The target was an AMP-activated protein kinase glycogen-binding domain-containing protein from Bacteria.

Target sequence: MSSCLLWDVLKDRYIPYEVVGKDPETGKLIVRFTFDRPSATTVHLAGQFNNWTAPPSQGTPGTDNVPIEMKKDPKTGYWTVEWKIKPGRWQYKYVIDGGVVWSEDQANPLKENDGFGGYNSVAILSE

Starting sequence of the 81-residue minibinder: QQHIPSKERLERMAEILMMIYALYLGLEHAYLKYLALRLFEKYEERAGTLSDEELDRFDREIMRKMAKLRRMAEENKRRQQ

Predicted starting complex, target first:
Amino acid sequence: MSSCLLWDVLKDRYIPYEVVGKDPETGKLIVRFTFDRPSATTVHLAGQFNNWTAPPSQGTPGTDNVPIEMKKDPKTGYWTVEWKIKPGRWQYKYVIDGGVVWSEDQANPLKENDGFGGYNSVAILSE
Amino acid sequence: QQHIPSKERLERMAEILMMIYALYLGLEHAYLKYLALRLFEKYEERAGTLSDEELDRFDREIMRKMAKLRRMAEENKRRQQ
């Protein structure tokens, strides 16, 4: 309890990803991602769940392999999106300003090597 | 003389950079292009500071990663049909 309180005081007060619902027809989880990057003009979420699809690629409409555009809350500066993703362990990154920067999730301590000298953030999604 | 790179070393480094850049240009998937660009920048930054033996090992590492990117690109094309 006390160590959790110190962490809460020192970090930004948002949850990097959270299961907020479930689609009963497909069994996919409705997942809310939150990213703190107020200086960005655009942000997309890219990961294994959409085959890393991001601008300038338009992907394949009608499939999971499409860009995931996030929306910026003008009050907080946080970028958010709710997206339907199957349960599992998924690597992801944020794509800033159409691919100028590909960023880990600074609020998520769980990450994996990407095999190229960097890291991808990891979301563990379960019911 | 040992502190100044030989012509042969400079030519090899240029060939490796050209190979990475050609891979970058040929990749269509945004994430794979991003990874190729990181390889280019890493090679450009480090290769000039290495001994000949270290550069030989580094060149082999870069070639292995380029091959990995090509395999990932082939896999991605199969998935997209």

All structures and effects on binding were computed, and none has been tested experimentally.

## Mutant 1: Y34F

Tyr34, in the binder's second helix, rested against Trp102 of the target. Y34F, within this binding region, was predicted to disfavor binding, and the starting design remained the running best. The mutant could not be placed on the target with confidence. Since phenylalanine keeps the ring and lacks only the hydroxyl, a polar group may have mattered here.

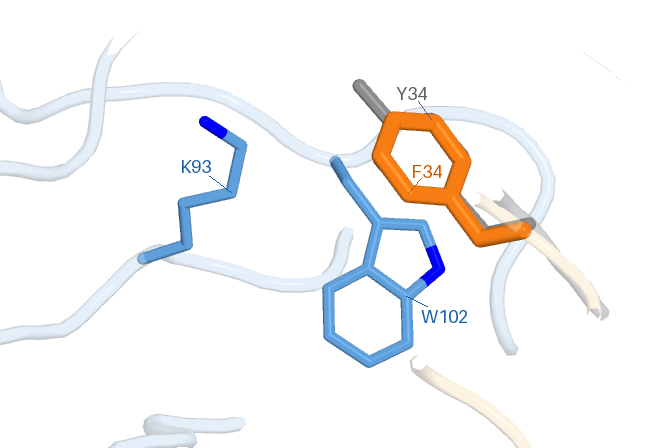
Y34F beside target Lys93 and Trp102, with the old side chain in gray, the new one in orange and target residues in blue. Dashes in these pictures mark polar contacts in a single prediction; only those that persist from model to model count as bonds in the text.

## Mutant 2: R46K

Arg46, farther along the binder's second helix, had no persistent contact with the target. The R46K variant lost predicted affinity and was set aside. Lys46 made no persistent contact either, while the backbone of binder Ala30 gained a hydrogen bond to target Ser57. These contacts did not explain the loss.

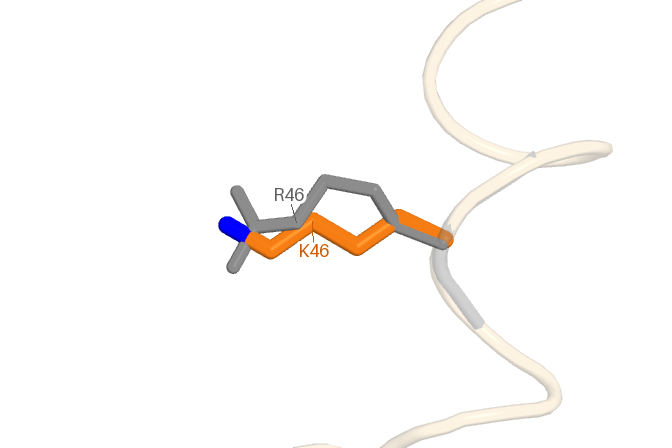
R46K, with the old binder superimposed on the new pose and no target residue near enough to draw.

## Mutant 3: R38K/K65R

Binder Arg38 formed a salt bridge with target Asp114 and a hydrogen bond to the Phe116 backbone, while lying near the like charge of Lys93. Lys65, in the binder's third helix, bonded to the backbone of target Gly115 and touched Phe116. With R38K/K65R installed, the design was predicted to be a far inferior binder. No reliable pose emerged. Both charges were conserved, so side-chain reach or shape probably mattered, although neither substitution could be singled out.

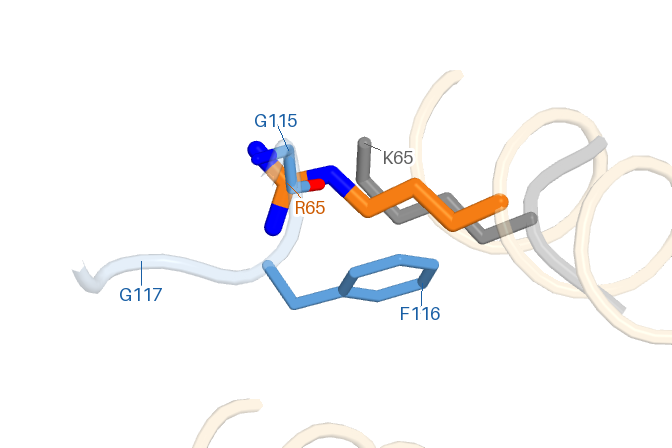
K65R beside target Gly115, Phe116 and Gly117.

## Mutant 4: K68N

Lys68, also in the binder's third helix, lay against target Phe116. By prediction, K68N was a major setback. The binding geometry became uncertain. Lysine can cover an aromatic ring with its run of methylene groups, and the short, polar asparagine presumably could not do the same.

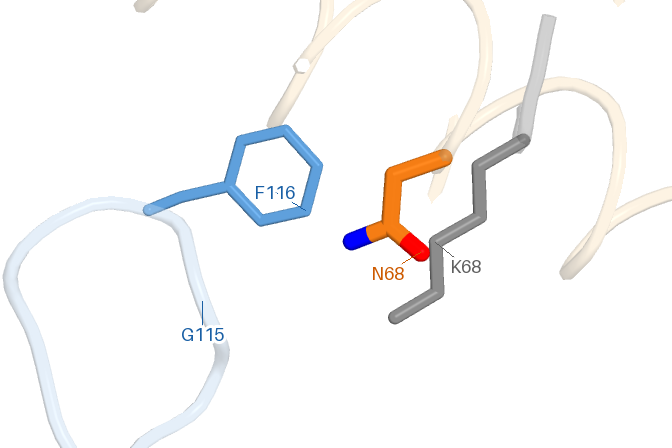
K68N with target Gly115 and Phe116.

## Mutant 5: L35V/N76Q

Leu35 of the binder's second helix contacted target Phe116, and Asn76 of its third helix hydrogen-bonded to target Asn51. In the models, L35V/N76Q strongly disfavored binding. The complex was too uncertain for new contacts to be assigned. Valine may have been too short to reach the ring, or glutamine too long to keep the hydrogen bond, but the two effects were not separated.

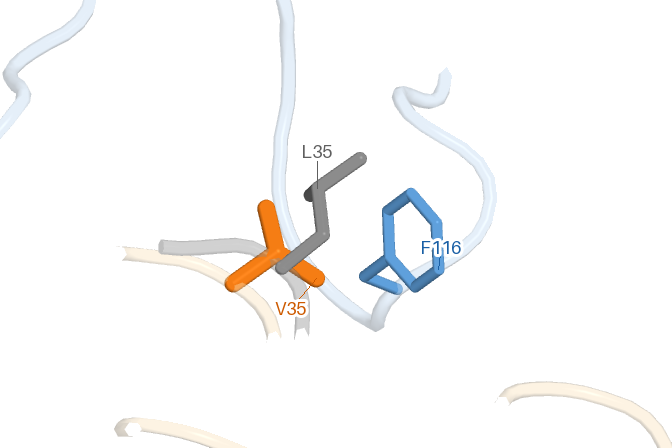
L35V next to target Phe116.

## Mutant 6: Y34F/L69Y

Binder Tyr34 touched target Trp102, while Leu69, in the third helix, sat against target Phe116. The Y34F/L69Y variant lost much of its computed affinity. It had no dependable pose. Because Y34F alone had cost less, the bulky Tyr69 probably added to the damage, perhaps by crowding Phe116.

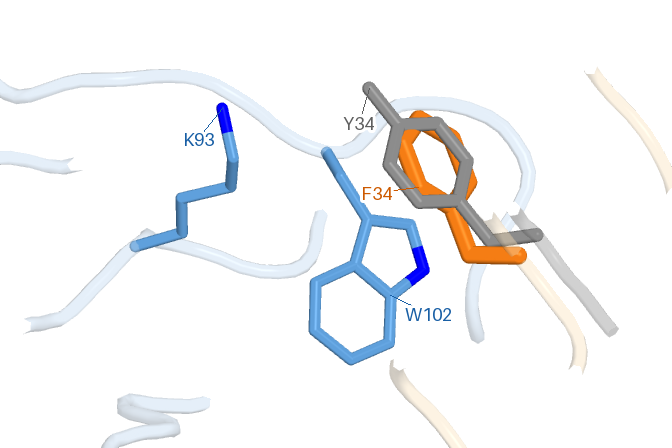
The Y34F substitution of the double mutant, with target Lys93 and Trp102.

## Mutant 7: Y34H

Binder Tyr34, the neighbor of target Trp102, was next replaced by histidine. With Y34H installed, the design was expected to be a superior binder, and it became the running best. His34 kept the contact with Trp102 and added a hydrogen bond to target Lys93. A neutral imidazole offers both a flat face and a nitrogen that can accept a bond from lysine, which could explain why it helped where the nonpolar phenylalanine had not.

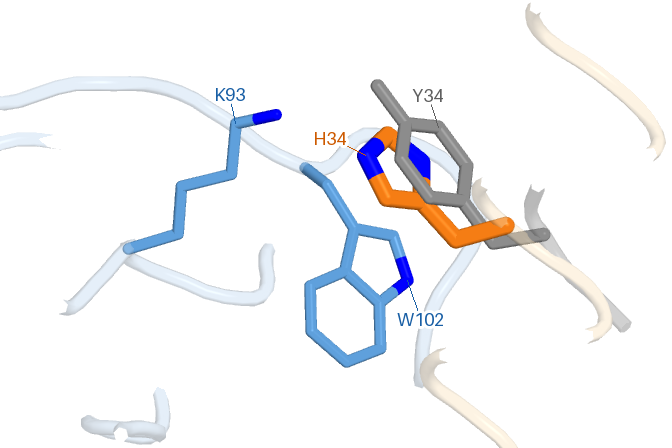
Y34H with target Lys93 and Trp102.

## Mutant 8: E11K

Glu11, in the binder's first helix, did not consistently touch the target. E11K was likely a wash for predicted binding and was not kept. Lys11 also found no lasting partner, suggesting that the charge reversal lay too far from the interface to matter.

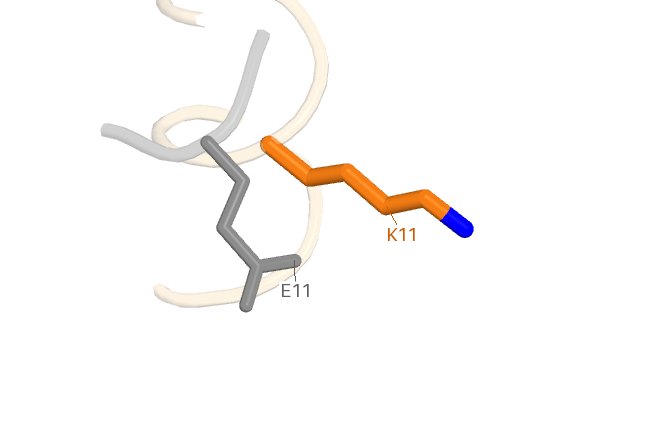
E11K, with no target residue close enough to be shown.

## Mutant 9: L39T

Leu39, in the binder's second helix, had no regular partner on the target. L39T had a neutral influence on modeled binding and was not carried forward. Thr39 grazed target Phe116, while binder Lys65 lost its hydrogen bond to the backbone of target Gly115. These changes may have been minor, or may have offset each other.

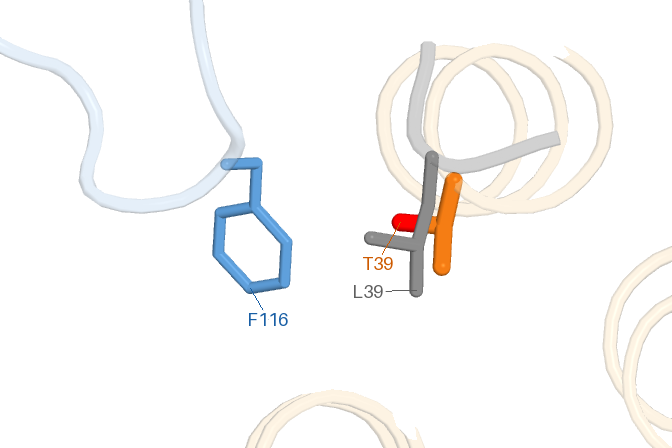
L39T near target Phe116.

## Mutant 10: R38T

In the running best, binder Arg38 leaned on target Phe116 and remained close to the positive Lys93, but no longer showed its salt bridge to Asp114. The R38T variant gained substantially in predicted affinity and became the running best, now Y34H/R38T. Thr38 settled against target Gly117, and binder Leu35 gained a contact with Asp114. The small, neutral side chain probably relieved charge repulsion and allowed a closer fit to this glycine-rich target loop.

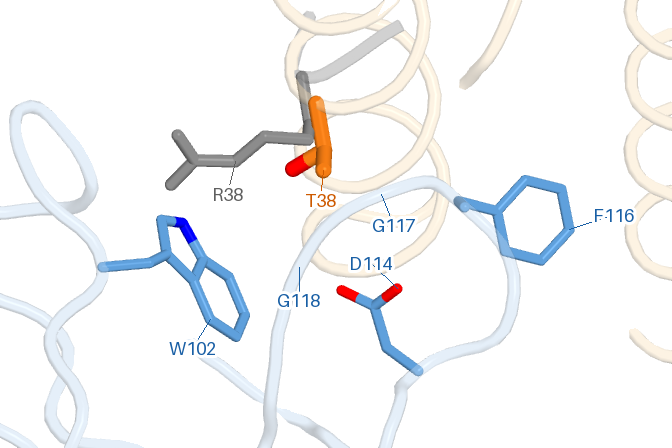
R38T among target Trp102, Asp114, Phe116, Gly117 and Gly118.

## Mutant 11: K42H/K68R

Lys42 of the binder's second helix touched target Gly117, and Lys68 of its third helix touched target Phe116. With K42H/K68R installed, the design was modeled as a superior binder, and both substitutions joined the running best. His42 and Arg68 kept the same respective partners. Their planar groups may have fitted an exposed backbone and an aromatic ring better than lysine did, but neither was tested alone.

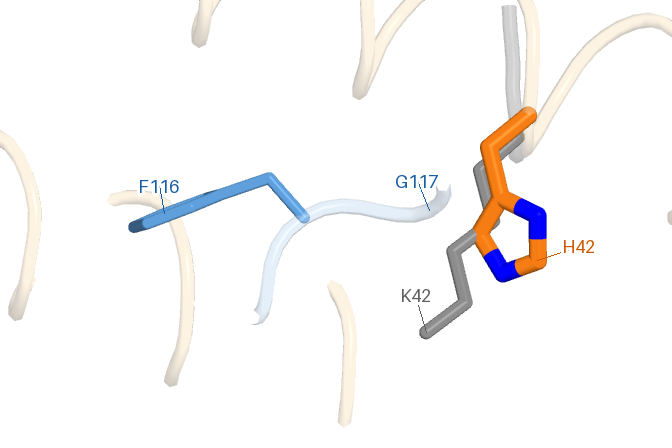
K42H beside target Phe116 and Gly117.

## Mutant 12: H29N

His29, in the loop before the binder's second helix, hydrogen-bonded to the backbone of target Asn51 and lay against Trp52. H29N was a predicted setback. Asn29 only brushed Asn51, and binder Asn76 also lost its hydrogen bond to that residue. The histidine ring apparently supplied a combination of packing and hydrogen bonding that a small amide could not reproduce.

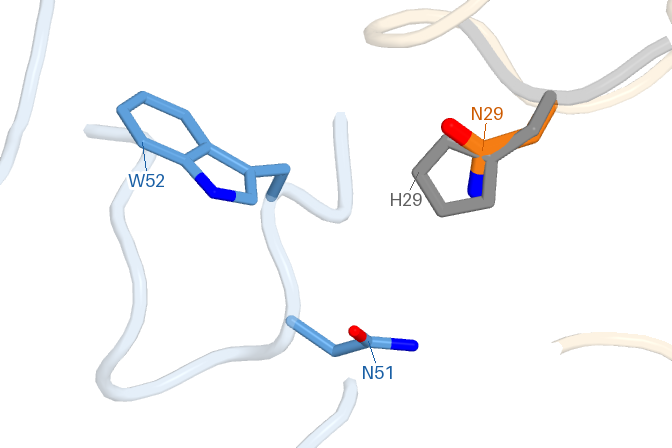
H29N with target Asn51 and Trp52.

## Mutant 13: Y31N/T38L

Tyr31, early in the binder's second helix, contacted target Trp52 and Trp102 and hydrogen-bonded to Asn120, while binder Thr38 met target Gly117. Y31N/T38L was computed to disfavor binding heavily. No trustworthy arrangement of the complex was found. Removal of the aromatic ring, added bulk at position 38, or both could have been responsible.

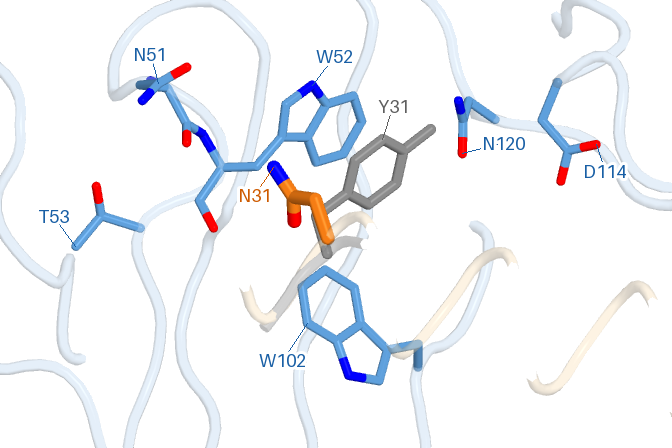
Y31N, with the mutant superimposed on the earlier design's pose, among target residues including Trp52, Trp102 and Asn120.

## Mutant 14: T38N

Binder Thr38, which rested on target Gly117, was changed on its own to asparagine. The T38N variant roughly kept its predicted affinity, and the running best retained threonine. Asn38 exchanged the Gly117 contact for a hydrogen bond to target Asp114. The site thus seemed to accept either interaction from a compact, uncharged residue.

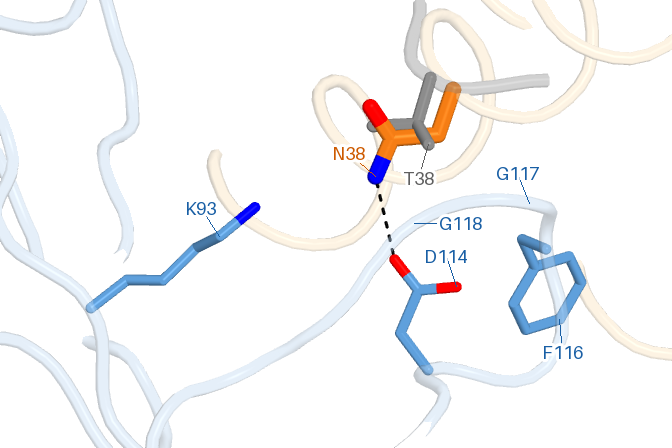
T38N with target Lys93, Asp114, Phe116, Gly117 and Gly118.

## Mutant 15: Y31P

Binder Tyr31 spanned target Trp52 and Trp102 and bonded to Asn120. With Y31P installed, the design was expected to be a markedly inferior binder. Its position on the target was unresolved. Proline has neither the aromatic ring nor the hydroxyl of tyrosine, which probably accounted for the loss, although it may also have constrained the backbone unfavorably.

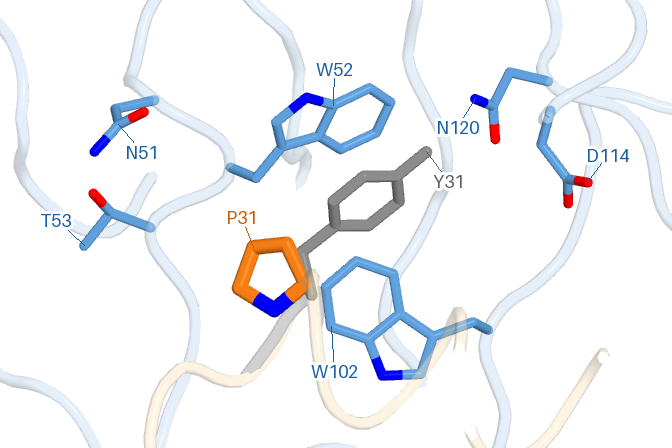
Y31P, overlaid on the earlier design's pose, with target residues including Trp52, Trp102 and Asn120.

## Mutant 16: Y31E

The same binder tyrosine, with its contacts to target Trp52, Trp102 and Asn120, was replaced by glutamate. Y31E was a severe setback in the predictions. Again, no pose was convincing. Glutamate can accept hydrogen bonds and suits a helix, so the missing aromatic side chain was the simplest explanation common to all the substitutions here. Burying a charge between tryptophans may have carried a further cost.

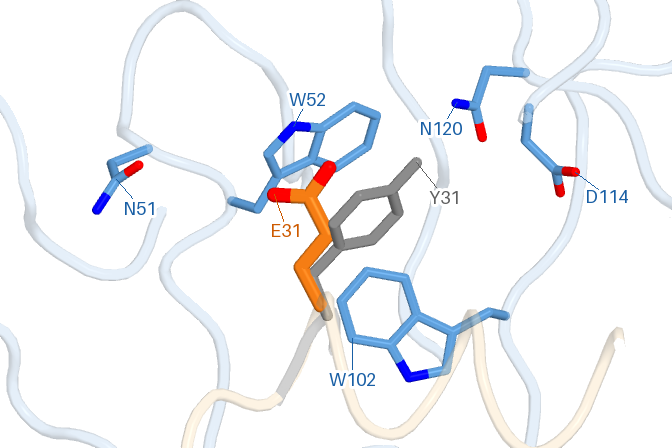
Y31E, overlaid on the earlier design's pose, with target Asn51, Trp52, Trp102, Asp114 and Asn120.

## Mutant 17: A30P

Ala30, at the start of the binder's second helix, touched target Trp102. A30P had a neutral influence on predicted binding and was not adopted. Pro30 lay against target Ser57 instead. Proline is often tolerated at the beginning of a helix, and one small contact appeared to stand in for another.

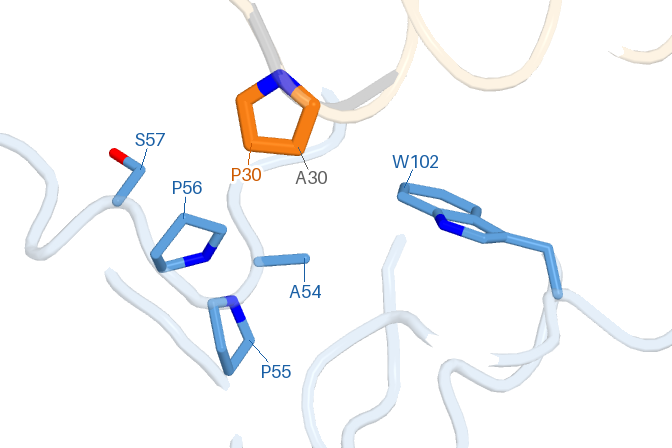
A30P beside target Ala54, Pro55, Pro56, Ser57 and Trp102.

## Mutant 18: T38R

Binder Thr38, in contact with target Gly117, was returned to the original arginine. The T38R variant suffered a large loss of computed affinity. Arg38 formed a hydrogen bond to the Gly117 backbone, which evidently did not compensate. The result mirrored the earlier gain from R38T and supported the inference that a long, positive side chain was poorly suited to this site.

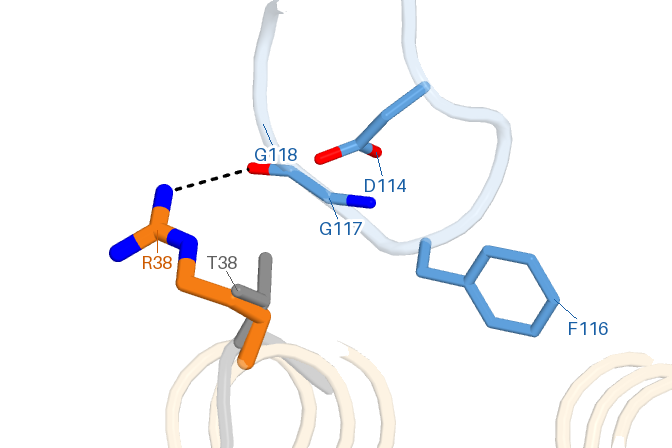
T38R with target Asp114, Phe116, Gly117 and Gly118.

## The resulting design and the target's preferences

The best design overall was mutant 11, which carried Y34H/R38T/K42H/K68R. It was predicted to bind far better than the starting design, and its interface was modeled with confidence.

Final sequence: QQHIPSKERLERMAEILMMIYALYLGLEHAYLKHLALTLFEHYEERAGTLSDEELDRFDREIMRKMARLRRMAEENKRRQQ

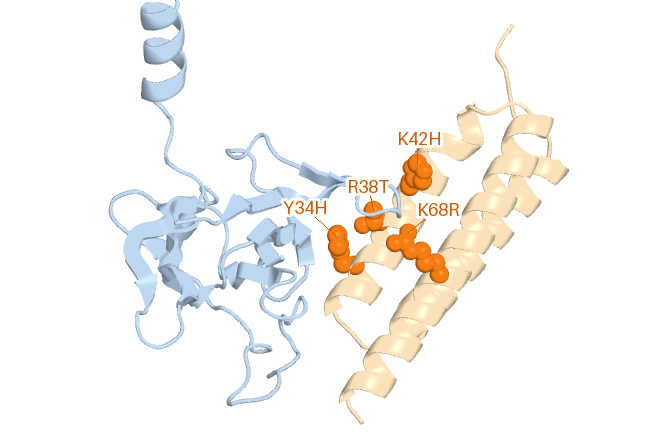
The whole final complex, with the target in pale blue, the binder in pale orange and the side chains that differ from the start as orange spheres.

One part of the interface centered on target Trp52 and Trp102, where the predictions favored rings that could also form hydrogen bonds. Binder Tyr31 touched both tryptophans and bonded to target Asn120. Binder His29 joined Trp52 to the backbone of target Asn51, a residue also engaged by binder Asn76, and binder His34 joined Trp102 to target Lys93. The adjacent binder position 30 accepted alanine or proline.

The other part centered on the target loop from Asp114 to Gly118. Its Phe116 was surrounded by binder Leu35, Leu39, Lys65, Arg68, Leu69 and Met72, suggesting a preference for hydrophobic side chains or those with long aliphatic stems. Binder Lys65 and the Leu39 backbone added hydrogen bonds to the loop's backbone. Facing target Gly117, the predictions favored a compact, neutral, polar residue at binder position 38, either threonine or asparagine. Binder His42 and Arg68 were favored as a pair.

The predictions argued against arginine at binder position 38, phenylalanine at 34, asparagine at 68 and removal of the ring at 29 or 31. Even the conservative R46K, R38K/K65R and L35V/N76Q were disfavored, so chemical similarity alone was a poor guide. Overall, the models favored a binder that met the tryptophans with polar aromatic rings, enclosed Phe116 with long side chains and left room for the glycine-rich loop.